# Shaping a minibinder against a superoxide dismutase maturation protease

A histidine sits on a strand at the binding site, with a ring that can both form hydrogen bonds and lie against nonpolar side chains. Around it are leucines, valines and several arginines. This surface belongs to our target, the nickel-type superoxide dismutase maturation protease from Synechococcales.

The target sequence is: MLLFCGRHQLLRIDGASMAPTLKAGDRVLITRHRMPAPGDVVVTWHPTASGRRLIKRLITIDASGLWIEGDNPDASTDSRQLGALPLNLLIGVVVARV

The starting binder, a small helical protein, is: MSEEEEEAIFERGLETMNEQQDDLLDEVRRRHPGVRLDPDEVFVRSAHRLRRRMRGTELSPEEIRAIQEDVIREIMAEQ

A model of the two together, with the target as the first chain:
């Protein structure tokens, strides 16, 4: 499997952490070249599970990193368990469902 | 055709859009200095139009470029 390296990337949602905003099976476009802001949905690498991605809502961004939370707390493992994520784990910002 | 085949065609179309968009935006900005074109808006509008137009067939890079150009013209007309 080859990584998609352009400015925009298509991803398919496979979990429930962003329900009802995004559901399993939904497809999203992300941009790799925009600074995220609080309220954006972001995609990051998982901090400890190599190769795994997270898709969550950015709550705050500061010197401590990205504080991200799923819109569906009952189905989300996020910064509430993992802490703030280093900025270098950011992959992109969701710009549309397609 | 299968859902997997349609997704693959769409994904390849998006890759073509990625390859073409920055040069298209640069060309338009040269001709219209100071124009505001948000790359995310252009890409998103183009992606939706691509999906509607492909109808189970793969569009050529030229056909995809035409979609991107139409979207850019529409955005500029809205300003």
């Amino acid at each position: 499997m080859l990584l998609f390296c352009g400015r925009h990337q298509l991803l398919r949602i496979d979990g429930a952490s962003m329900a009802p905003t995004l559901k399993a099976g939904d497809r999203v476009l992300i941009t790799r070249h925009r600074m995220p802001a609080p309220g954006d949905v972001v995609v990051t690498w998982h901090p400890t599970a190599s190769g795994r991605r997270l898709i969550k809502r950015l709550i705050t961004i500061d010197a401590s990193g990205l504080w991200i939370e799923g819109d569906n707390p009952d189905a989300s493992t996020d910064s509430r368990q993992l802490g703030a994520l280093p900025l270098n784990l950011l992959i992109g910002v969701v710009v549309a469902r397609v | 055709m299968s859902e997997e085949e349609e997704e693959a065609i769409f994904e390849r179309g998006l890759e073509t859009m990625n390859e073409q968009q920055d040069d298209l935006l640069d060309e338009v900005r040269r001709r219209h200095p100071g124009v505001r074109l948000d790359p995310d808006e252009v890409f998103v509008r183009s992606a939706h139009r691509l999906r509607r137009r492909m109808r189970g067939t793969e569009l050529s890079p030229e056909e995809i470029r035409a979609i991107q150009e139409d979207v850019i013209r529409e955005i500029m007309a809205e300003q």

All structures and effects here are computed rather than measured, with each mutant judged at its predicted interface. Mutations are made in the working design, the best binder so far, which at first is the starting sequence.

## 1. What does P39→V/D40→S/H48→I do?

This mutant is predicted to be very harmful. The binder's D40 originally hydrogen-bonds to target H8 and T31 and forms a salt bridge with R34, and of these polar links serine keeps only the one to H8. Position 39 shifts from target R7 to H33, while I48 loses the histidine's contact with target V98. The binder's D22 also loses its salt bridge, so the blame may be shared.

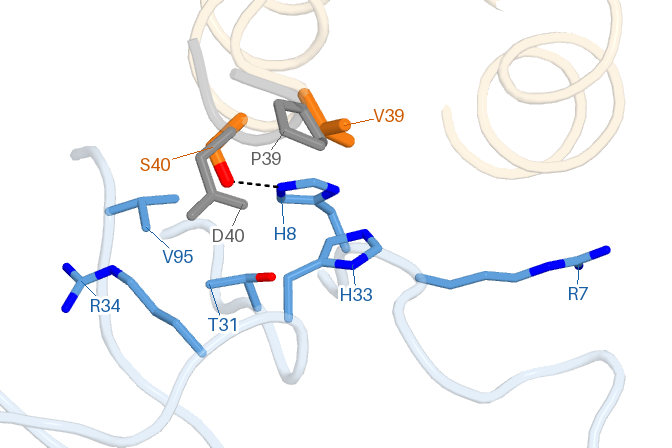
D40→S and P39→V, with old side chains in gray, new ones in orange, and target R7, H8, T31, H33, R34 and V95 in blue. In every panel, a dashed line is a polar contact in that particular model; the description keeps to bonds found in a majority of the models.

## 2. How does Q21→F/V28→A/I75→V fare?

The combination is predicted to be harmful. Binder Q21 only grazes target H8, whereas F21 rests against target R7. Elsewhere, binder E11 gains a salt bridge to target R12, and D40 loses its bond to target T31. Positions 28 and 75 make no lasting contact with the target, though shrinking them might loosen the binder's own packing.

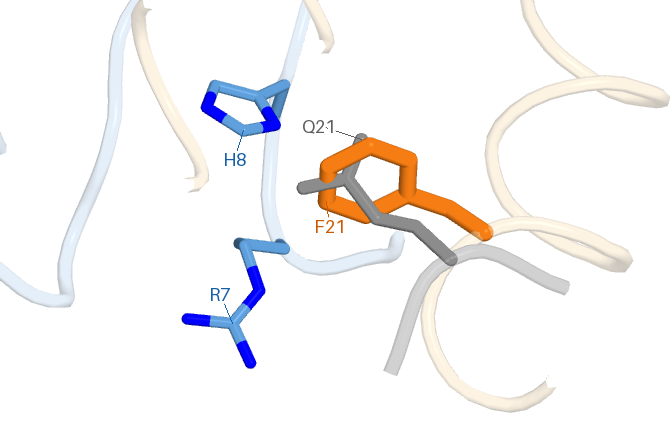
Q21→F beside target R7 and H8.

## 3. What comes of D23→E/S46→A?

These mutations are predicted to be harmless, leaving things about the same. Neither position engages the target steadily before or after, which probably explains the indifference. They are not carried forward.

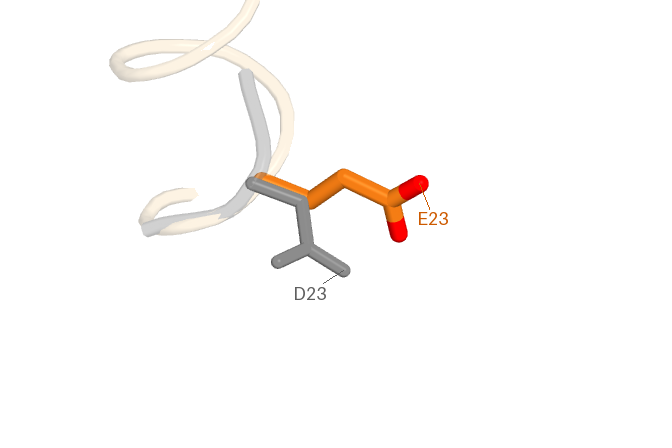
D23→E, with no target residue near enough to draw.

## 4. What happens with E7→D/D40→G/F43→L?

The predicted effect is very harmful, and the binder cannot be placed reliably on the target. In the working design, E7 forms salt bridges with target R12 and R27, and F43 lies against target H8 and L29. Shortening the acid, removing the ring and deleting the D40 side chain could each contribute.

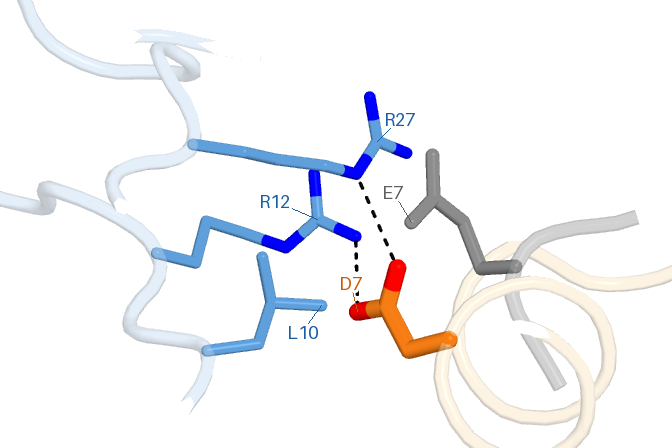
E7→D near target L10, R12 and R27.

## 5. What does D40→N do on its own?

It is predicted to be harmful. Asparagine is about the size of aspartate but has no charge. It retains the hydrogen bond to target H8 and the contact with V95, while losing T31 and the salt bridge to R34. This suggests that the negative charge matters at binder position 40.

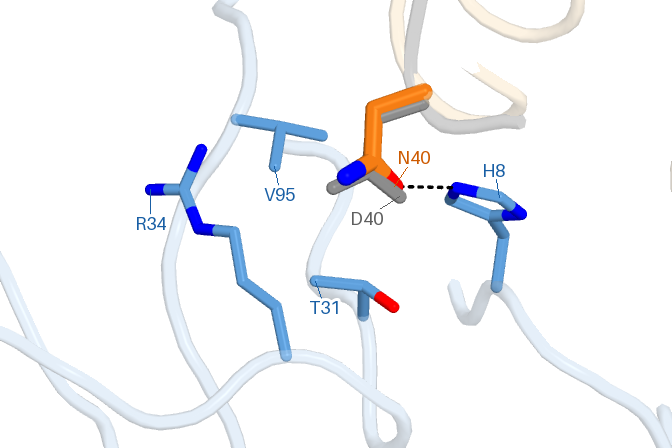
D40→N among target H8, T31, R34 and V95.

## 6. How does F43→Q turn out?

The swap is predicted to be harmful. Glutamine still touches target H8 and L29, and binder H48 even gains a hydrogen bond to the backbone of target R97. The contacts alone do not explain the decline, but a flexible, polar amide probably covers this patch less well than a flat, hydrophobic ring.

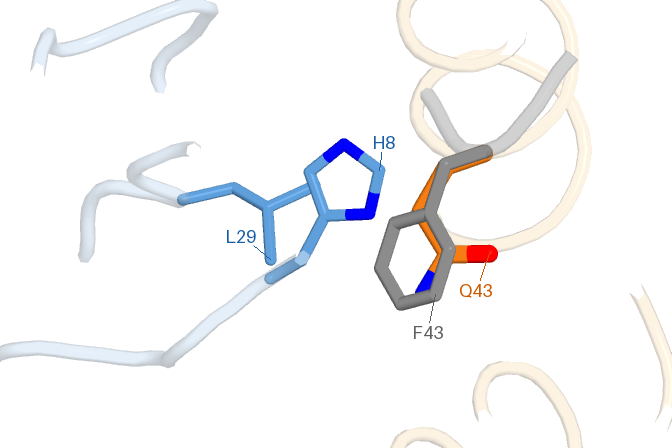
F43→Q next to target H8 and L29.

## 7. What follows from E11→K/P39→D/D40→R?

Together they are predicted to be very harmful, with no trustworthy bound arrangement. Beforehand, binder E11 touches target L10, and P39 touches target R7. Arginine at position 40 would put a positive charge where aspartate pairs with target R34. Repulsion is plausible, although the three mutations cannot be separated here.

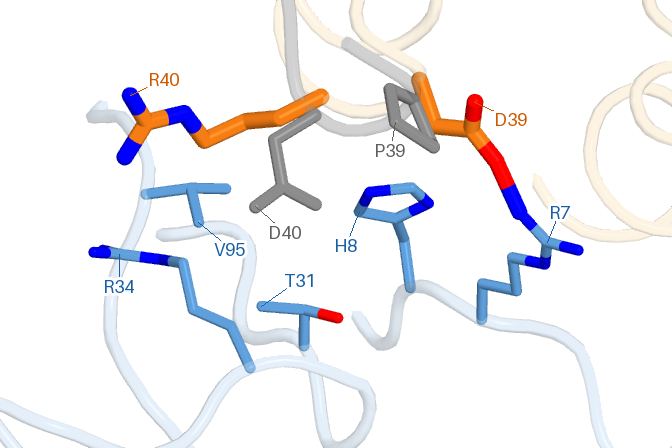
D40→R and P39→D with target R7, H8, T31, R34 and V95.

## 8. What is the effect of D22→Q/D40→E/R51→Q?

This set is predicted to be harmful. E40 preserves the salt bridge to target R34 but gives up the hydrogen bonds to H8 and T31, perhaps because glutamate is too long for the spot. Q22 also forfeits a salt bridge to target R7. Q51 removes a positive charge near target R27 and touches V98, but the mutant still falls short.

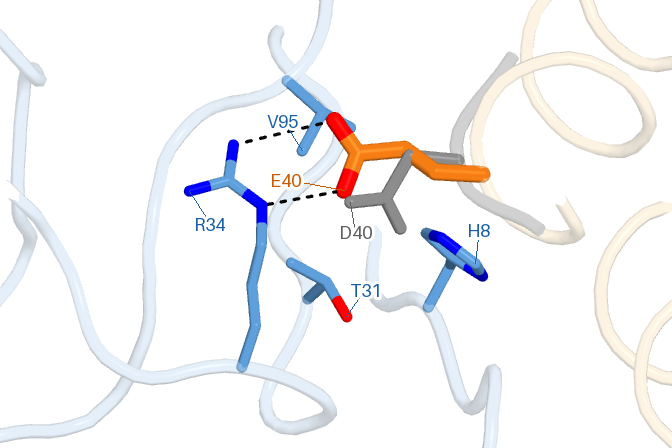
D40→E beside target H8, T31, R34 and V95.

## 9. How does D22→Y/D40→S perform?

The pair is predicted to be very harmful. Y22 settles against target G6 and H33 and hydrogen-bonds to both, while S40 keeps the bonds to target H8 and T31. Gone are the aspartates' salt bridges to target R7 and R34. Neutral hydrogen bonds seem a poor substitute for charge pairing here.

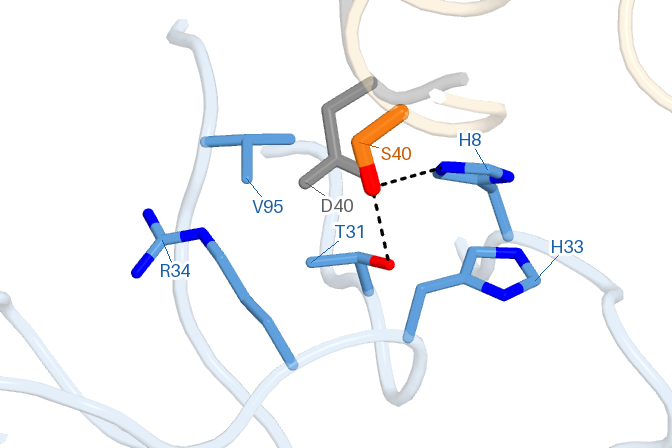
D40→S with target H8, T31, H33, R34 and V95.

## 10. What does E11→I/P39→R/V44→Y bring?

The prediction is very harmful, and the binder's placement becomes uncertain. Its compact V44 normally sits against target V95 and A96, where tyrosine may not fit. R39 would also bring a like charge toward target R7, the proline's former partner. Both explanations are inferences from the earlier structure.

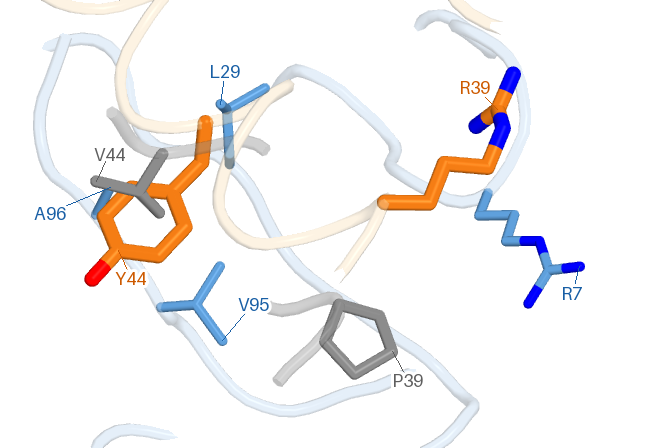
V44→Y and P39→R near target R7, L29, V95 and A96.

## 11. What happens with L14→I?

This mutation is predicted to be helpful, and it enters the working design. Leucine lies against target L10, whereas isoleucine reaches target L29. The two are similarly hydrophobic and equal in size, but isoleucine branches closer to the backbone, a shape that may fit these strands better.

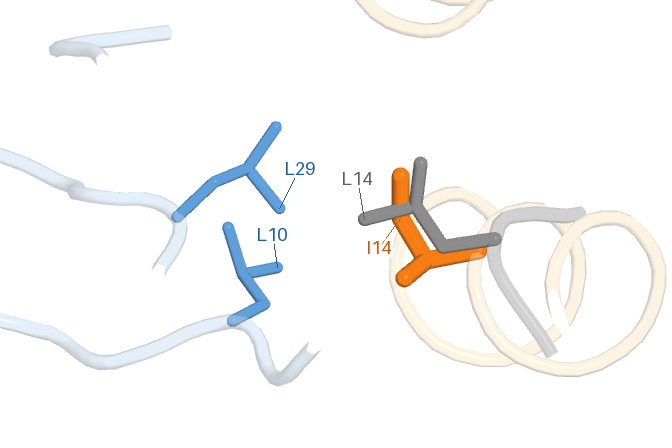
L14→I beside target L10 and L29.

## 12. How does D40→N/F43→H fare?

This mutant is predicted to be very harmful, and no dependable complex emerges. It removes the charge that pairs with target R34 and puts a smaller, more polar ring where phenylalanine covers target H8 and L29. Since both binder positions contact H8, changing them together may undermine the same patch.

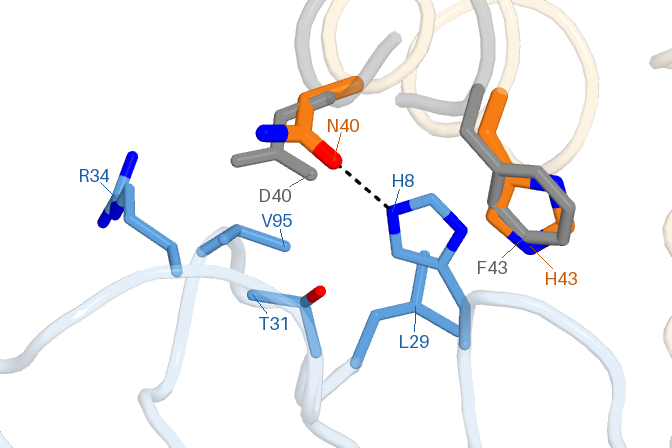
D40→N and F43→H among target H8, L29, T31, R34 and V95.

## 13. What does F43→T do?

By itself, it is predicted to be very harmful. Threonine still touches target H8 and adds a hydrogen bond to it, but no longer reaches L29. Taken with the milder setback from glutamine, which touches both, this suggests that binder position 43 needs reach as well as a nonpolar surface.

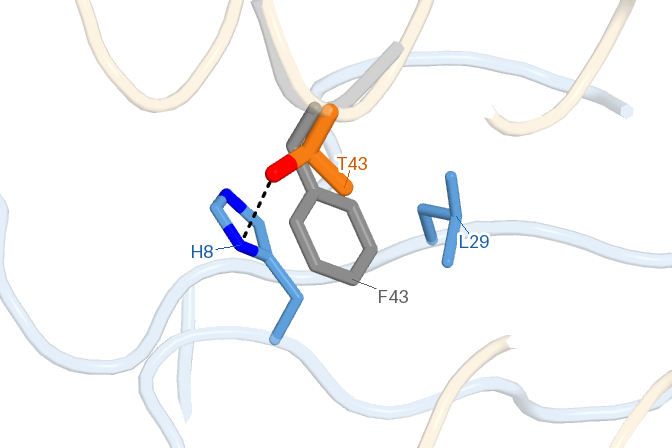
F43→T near target H8 and L29.

## 14. What does D40→N do with I14 in place?

Again it is predicted to be harmful. Asparagine holds only the hydrogen bond to target H8, letting go of T31, R34 and V95. The preference for aspartate thus appears with either side chain at binder position 14.

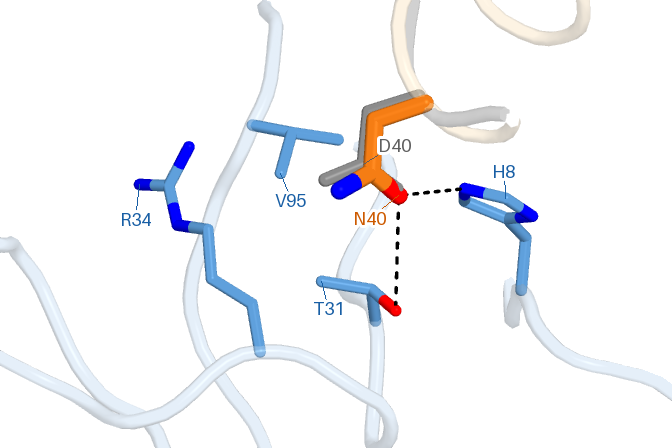
D40→N with target H8, T31, R34 and V95.

## 15. What comes of R51→E?

The reversal is predicted to be harmless, with no clear gain, so the working design keeps R51. Arginine sits close to the like-charged target R27, and glutamate turns that encounter into a salt bridge. The contacts do not explain why this makes so little difference.

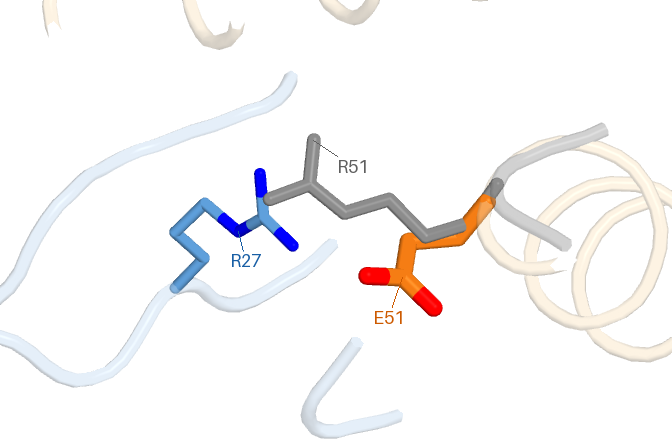
R51→E next to target R27.

## 16. How does E11→Q/H48→R turn out?

The pair is predicted to be helpful, and both mutations are kept. Binder E11 by now only brushes target L10, while Q11 rests against it and hydrogen-bonds to its backbone. R48 maintains the histidine's contact with target V98 and adds a bond to the backbone of R97. These bonds may outweigh the lost contact between binder I14 and target L29, though neither mutation can be credited alone.

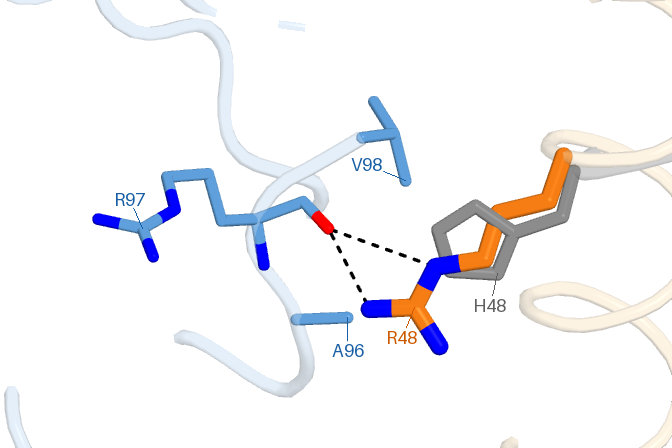
H48→R alongside target A96, R97 and V98.

## 17. What is the effect of I14→L/E19→Q/F43→L?

These changes are predicted to be very harmful. Position 14 stays against target L10, and position 19 against target F4. L43, however, keeps target H8 while losing L29, and binder V44 slips off target V95. The loss of L29 echoes the threonine mutant, but undoing the earlier mutation at position 14 may also contribute.

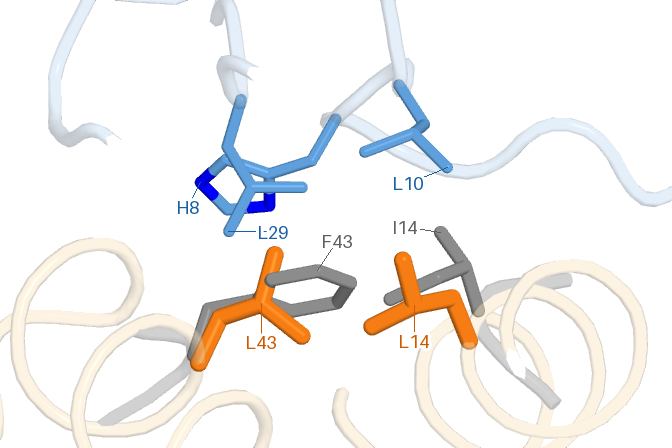
F43→L and I14→L with target H8, L10 and L29.

## 18. What follows from E7→Y/F10→Y/P39→D?

This trio is predicted to be helpful and joins the working design. Binder Y7 trades a salt bridge with target R27 for packing across target L10, R12 and R27. Binder Y10 keeps the phenylalanine's contacts with target L10 and V98, though not R27. D39 forms a salt bridge with target R7, whereas proline by now merely skims target H8.

Nearby, binder E4 and E6 pair with target R12 and R27 respectively, while Q11 loses its hold on target L10. The gain may reflect both broader packing and new charge pairs, with no single mutation isolated.

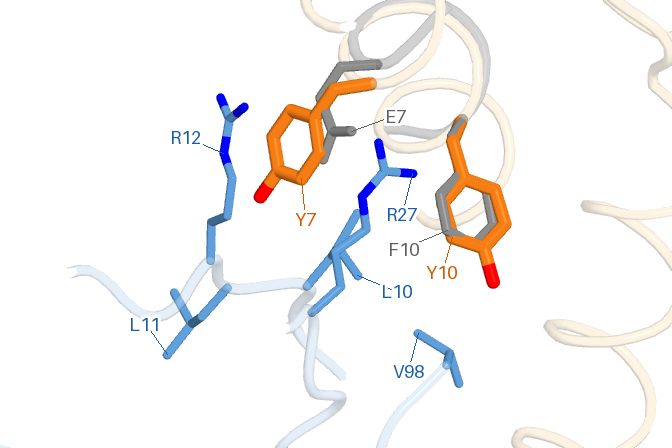
E7→Y and F10→Y near target L10, L11, R12, R27 and V98.

## What does this target want from a binder?

The best design overall carries E7→Y/F10→Y/E11→Q/L14→I/P39→D/H48→R. It is predicted to be far better than the start, and its interface is modelled with confidence.

Its sequence is: MSEEEEYAIYQRGIETMNEQQDDLLDEVRRRHPGVRLDDDEVFVRSARRLRRRMRGTELSPEEIRAIQEDVIREIMAEQ

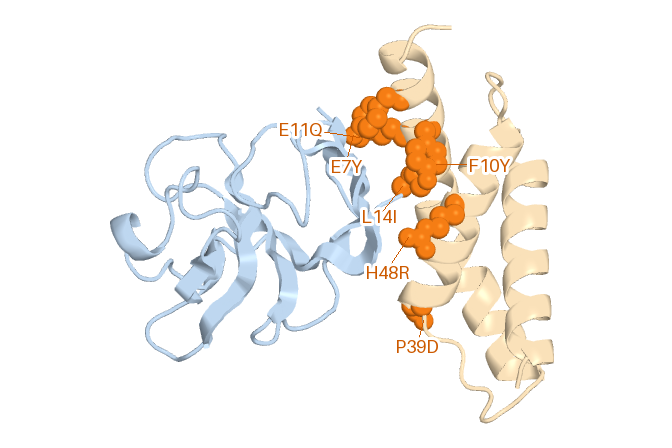
The whole final complex, with the target in pale blue, the binder in pale orange and side chains that differ from the start as orange spheres.

The predictions most clearly favor two residues on the binder's second helix. Position 40 wants aspartate, a short acid that hydrogen-bonds to target H8 while pairing with R34. Position 43 wants phenylalanine, a hydrophobic ring spanning target H8 and L29. Every mutant that replaces either fares worse.

On the first helix, the predictions favor isoleucine at position 14, against target L10 and L29. Tyrosines at 7 and 10 with aspartate at 39 are supported only as a group, as is glutamine at 11 with arginine at 48. In the final model, binder N18 bonds to the target backbone, V44 rests on target A96, and acids at 4, 6, 22 and 39 meet the target's arginines.

The predictions argue against removing the charge at 40 or putting a smaller or polar side chain at 43. More tentatively, they disfavor bulk at 44, positive charge at 39 and loss of the acid at 22. An extra salt bridge does not guarantee a predicted gain, as position 51 shows, so new contacts are best added around an intact D40 and F43 and then checked.